A binder for this site on the tRNA(adenine(34)) deaminase from Halobacteria had to cover a largely nonpolar, helical surface bordered by both acidic and basic side chains. The chemical problem was to bury that surface while leaving the charges around it with water or a suitable partner.

Target sequence: MGSRFLPRAVTDETRSGSDDGTDQETHLRRALDLAREAAANGNTPFGSLLVRDGEVIAESENTTRTEEDITAHPELKLARWAARELDDGDAAATTMYTSTEPCPMCAGAIAISGLGRVVYSVDGETASELAPGDDSTLTSDLLERVGEIEVVGPELEAEGKAVHRENWNDEES

Starting design, a 66-residue minibinder: SDDEDEDDKLERVIDKVIYVAYEFYNYTMKNLSKKKKKEKKKRFKKTMKKLLEIRDDIRRRKKSRR

Every structure and binding outcome here came from computation, and none was measured in an experiment.

The binder met the target with two helices. Helix 1 ran from target L138 and L142, across P104 and G108, to R80 and A83. Helix 2 returned past target D88 and I112 to R145 and V146. Each candidate was made from the best design so far, called the parent, and compared with it.

## Candidate 1: I14V, V20F, L51K

Together, I14V, V20F and L51K were predicted to weaken binding greatly. In the parent, I14 had rested on target L142, V20 on M105 and G108, and L51 on V146. The candidate could not be placed reliably, so its contacts were unknown. Crowding by phenylalanine or burial of the lysine's charge were plausible causes. The parent stayed.

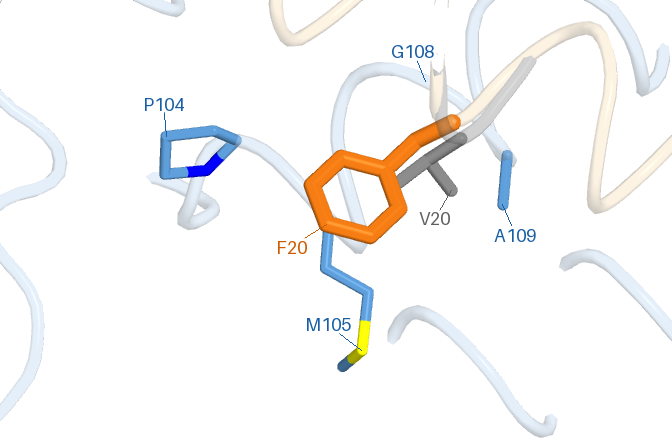
V20F beside target P104, M105, G108 and A109, with the old side chain gray, the new one orange and target residues blue. Only one of the repeated predictions is pictured each time, with dashes for its possible hydrogen bonds; the text follows the consensus of the predictions, so the two can differ.

## Candidate 2: V20G

V20G was predicted to strengthen binding and was carried forward. Valine had pressed against target M105 and G108, whereas glycine only grazed them and A109. Elsewhere, binder L32 gained packing on target R84 and binder R43 on I112, while binder K40 lost a hydrogen bond and K46 some packing. Glycine usually destabilizes a helix, but removing the side chain may have let this one settle better against the target.

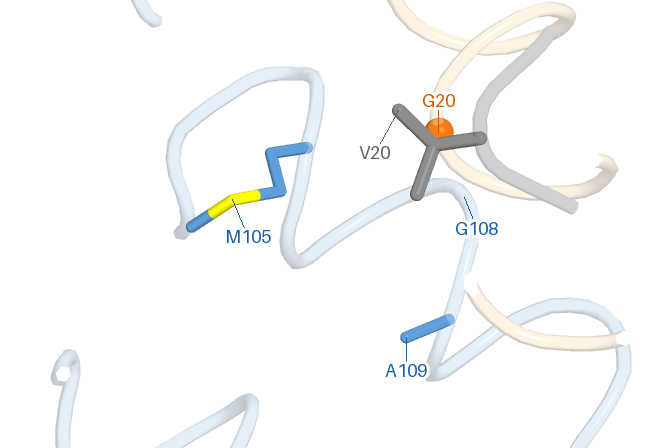
V20G with target M105, G108 and A109.

## Candidate 3: K9S

Predicted binding hardly changed with K9S, and the parent was retained. Lysine had leaned on target T137, while serine found no lasting partner. Target L142 also exchanged contact with binder L10 for I54. The lysine's contact therefore seemed dispensable.

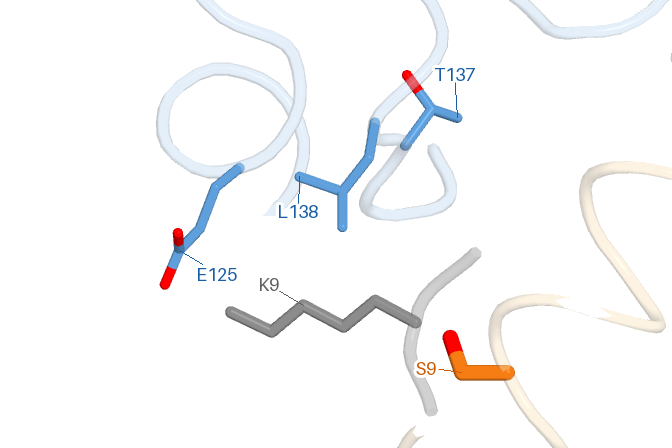
K9S near target E125, T137 and L138.

## Candidate 4: Y27E

Y27E left predicted binding about the same and was not kept. Tyrosine had lain against target R80, and glutamate merely brushed R80 and R84. Opposite charges attract, but no salt bridge appeared, perhaps because water competed well at this edge.

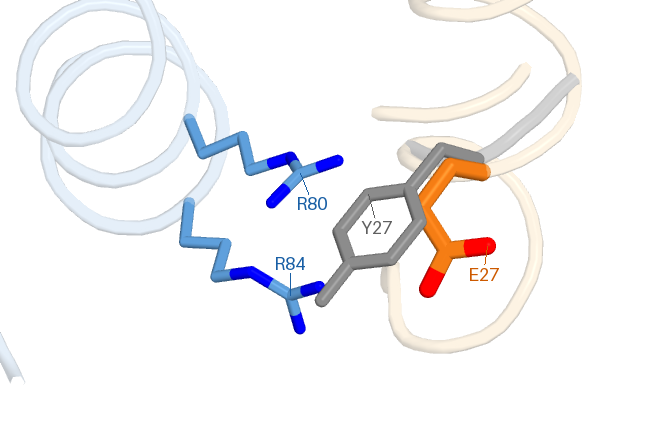
Y27E with target R80 and R84.

## Candidate 5: V17E, F44K, T47W

The combination of V17E, F44K and T47W was predicted to weaken binding sharply and was discarded. E17 kept valine's contact with target P104 but lost A107, and K44 replaced phenylalanine against I112. Both put charges on nonpolar surface, where shedding water is costly. W47 lost target I112 and spread onto A107, G108 and L142, possibly displacing the helices. The three effects could not be separated.

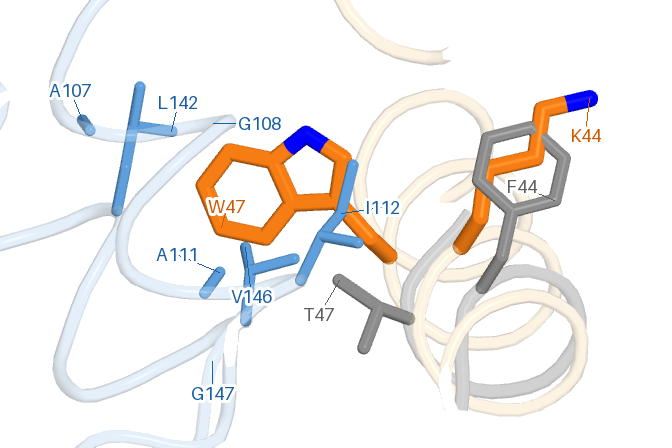
T47W and F44K with target residues including G108, A111, I112 and V146.

## Candidate 6: V13T, K16Q, K40F

V13T, K16Q and K40F were jointly predicted to strengthen binding, giving a new parent. T13 settled onto target L142, which valine had only skimmed, and Q16 preserved the contact with P104. F40 gave up lysine's salt bridge to target D88 but kept A83 and added I112. Extra nonpolar burial may have outweighed the lost ion pair, although no mutation was tested alone.

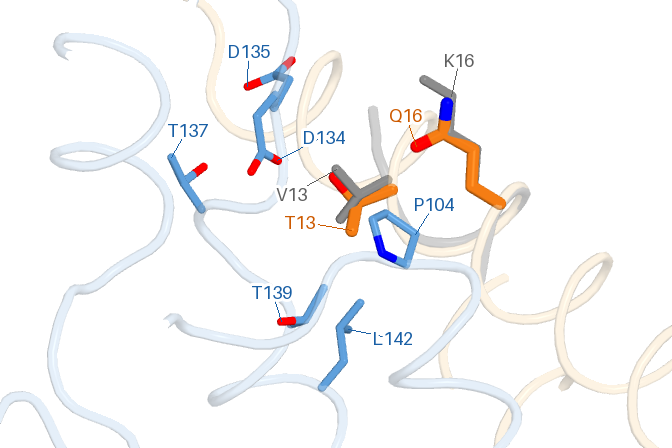
V13T and K16Q with target residues including P104, T137 and L142.

## Candidate 7: L10V, T47W, I54Q

Much weaker binding was predicted for L10V, T47W and I54Q, so the parent stood. The shorter V10 held target L138 but lost L142, as did binder T13. Q54 kept target V146 but lost R145, and W47 added G108 and V146. Tryptophan at 47 had now accompanied a large setback twice, suggesting limited room, though other mutations were present both times.

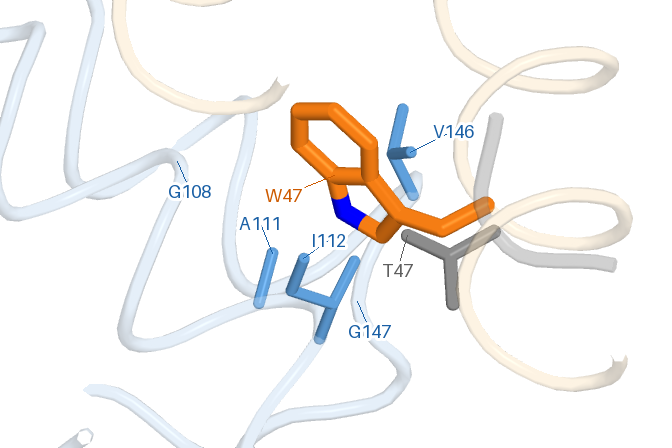
T47W among target G108, A111, I112, V146 and G147.

## Candidate 8: K50R

K50R made no appreciable difference to predicted binding and was set aside. Arginine preserved the contact with target V146 and added a hydrogen bond to the backbone of R145. That bond may simply have replaced one with water.

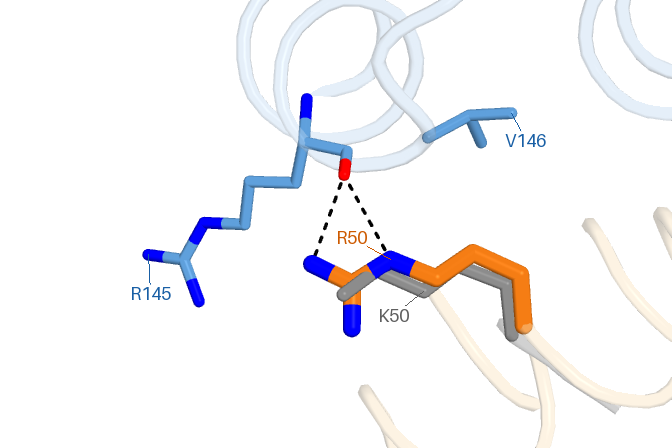
K50R beside target R145 and V146.

## Candidate 9: K50Q, L51Y, I54W

K50Q, L51Y and I54W were predicted to weaken binding substantially and were dropped. All three parent residues had touched target V146. Q50 still did, Y51 added A111 and L142, with a hydrogen bond to the latter's backbone, and W54 lay on L142 and R145. These richer contacts did not explain the loss, although the larger rings may have fitted with strain.

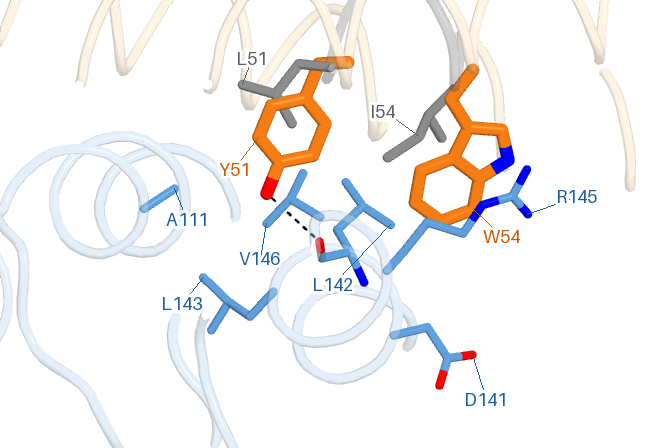
I54W and L51Y with target residues including A111, L142, R145 and V146.

## Candidate 10: N31E

With N31E, predicted binding stayed level and the parent remained. Glutamate lay against target R84, which asparagine had scarcely reached, but formed no salt bridge. Closer contact at this edge apparently counted for little.

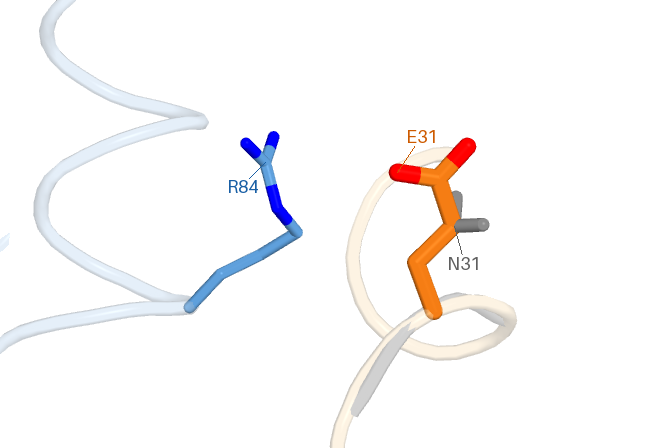
N31E next to target R84.

## Candidate 11: F24T, Y27E, E39S

F24T, Y27E and E39S were predicted neither to strengthen nor to weaken binding noticeably, and were not adopted. T24 lost the ring's contacts with target L76 and A79 but retained R80, A109 and I112, while E27 stayed on R80. S39 replaced a negative charge near target D88 with a hydrogen bond to it. Either the ring was dispensable or gains offset its loss.

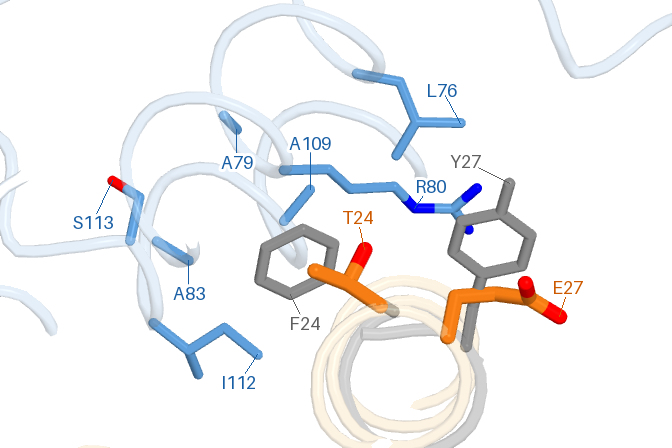
F24T and Y27E with target residues including L76, A79, R80 and I112.

## Candidate 12: I14V, V17F, R61K

The mutations I14V, V17F and R61K were predicted to weaken binding greatly, leaving the parent in place. V14 still met target L142, and K61 no longer held a like charge near R145. F17 left target P104 and reached toward G108, L142, L143 and V146, while binder T47 lost A111. An oversized residue at 17 was a plausible but unisolated cause.

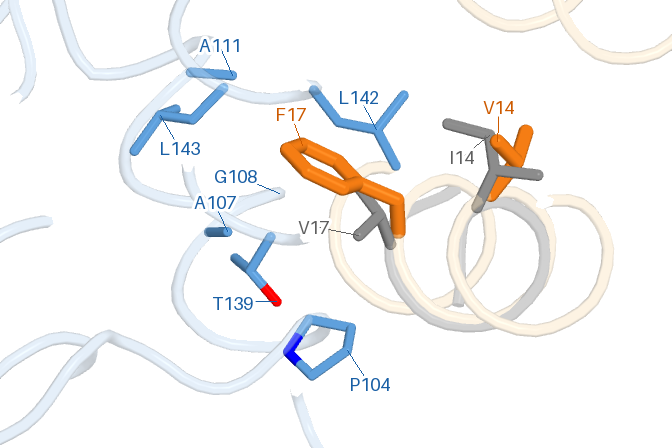
V17F and I14V with target residues including P104, A107, G108 and L142.

## Candidate 13: R43Y

On its own, R43Y was predicted to weaken binding severely and was rejected. Arginine had formed a salt bridge with target D88 and hydrogen bonds to the backbones of I112 and S113. Tyrosine still touched I112 and G114 but exchanged those polar links for a hydrogen bond to the A111 backbone. A neutral hydroxyl apparently could not replace arginine's charged, multiply bonding tip.

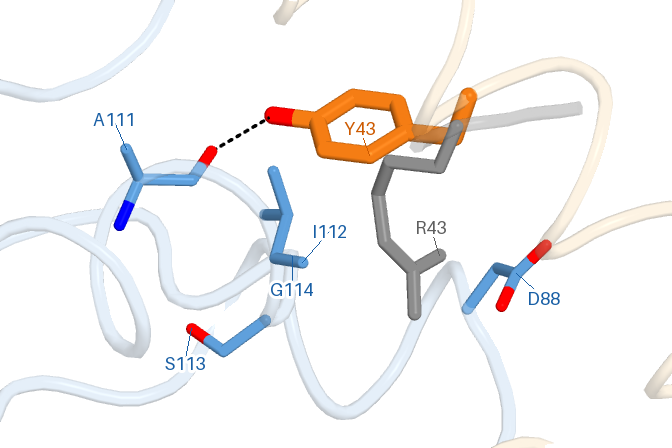
R43Y with target D88, A111, I112, S113 and G114.

## Candidate 14: K9P, R43Y, K50Q

Predicted binding weakened steeply with K9P, R43Y and K50Q, and none was kept. No reliable bound arrangement emerged. Losing arginine's links to target D88, I112 and S113 might have sufficed, and proline could also have disrupted helix 1.

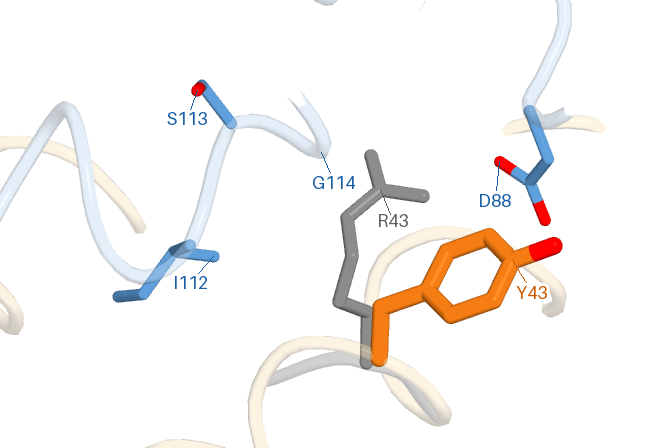
R43Y laid onto the parent's pose, with target D88, I112, S113 and G114.

## Candidate 15: K9L, N26R, E39S

K9L, N26R and E39S left predicted binding essentially unchanged, so the parent was retained. L9 reached target L138, where lysine had grazed D135 and T137, and position 26 remained without a steady partner. S39 again hydrogen-bonded to target D88, again without evident net benefit.

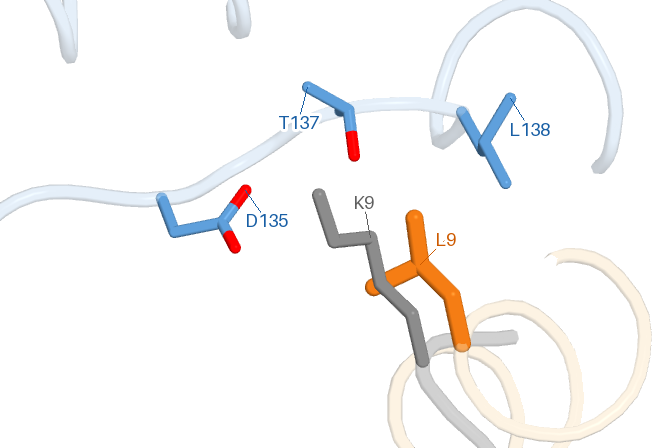
K9L near target D135, T137 and L138.

## Candidate 16: K46M

K46M was predicted to bind about as well as the parent and was not carried forward. Methionine lost lysine's salt bridge with target E148 and made no stable contact instead. That ion pair probably contributed little, as is common for exposed ones.

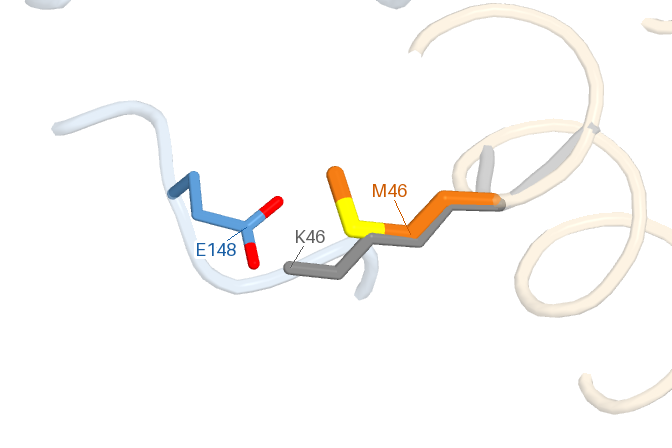
K46M beside target E148.

## The resulting design

The best design was candidate 6, carrying V13T, K16Q, V20G and K40F. It was predicted to bind far more strongly than the starting design.

Final sequence: SDDEDEDDKLERTIDQVIYGAYEFYNYTMKNLSKKKKKEFKKRFKKTMKKLLEIRDDIRRRKKSRR

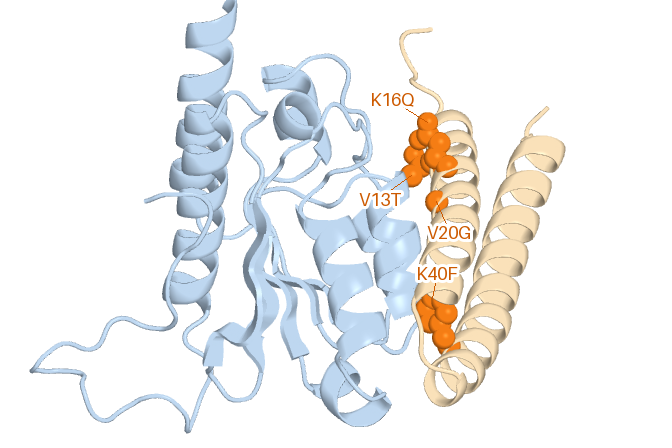
The whole final complex, with the target pale blue, the binder pale orange and side chains that differ from the start as orange spheres.

The predictions favored a binder with a modestly sized, largely nonpolar face. Binder L10, T13 and I14 covered target L142, V17 and A21 met the stretch from P104 to I112, F44 and T47 lay on I112, and L51 and I54 on V146. The clearest preferences, each shown by a single mutation, were glycine at 20 opposite target G108 and arginine at 43 beside target D88. Threonine at 13, glutamine at 16 and phenylalanine at 40 were favored as a group.

Binder positions 9, 27, 31, 46 and 50 each tolerated a single substitution without gain. The changes to avoid, besides R43Y, appeared to be large rings at 17, 20, 47, 51 or 54, charges at 17, 44 or 51, and proline in helix 1, although these were tested only in combinations. Overall, the predictions favored a close fit over simply adding contacts.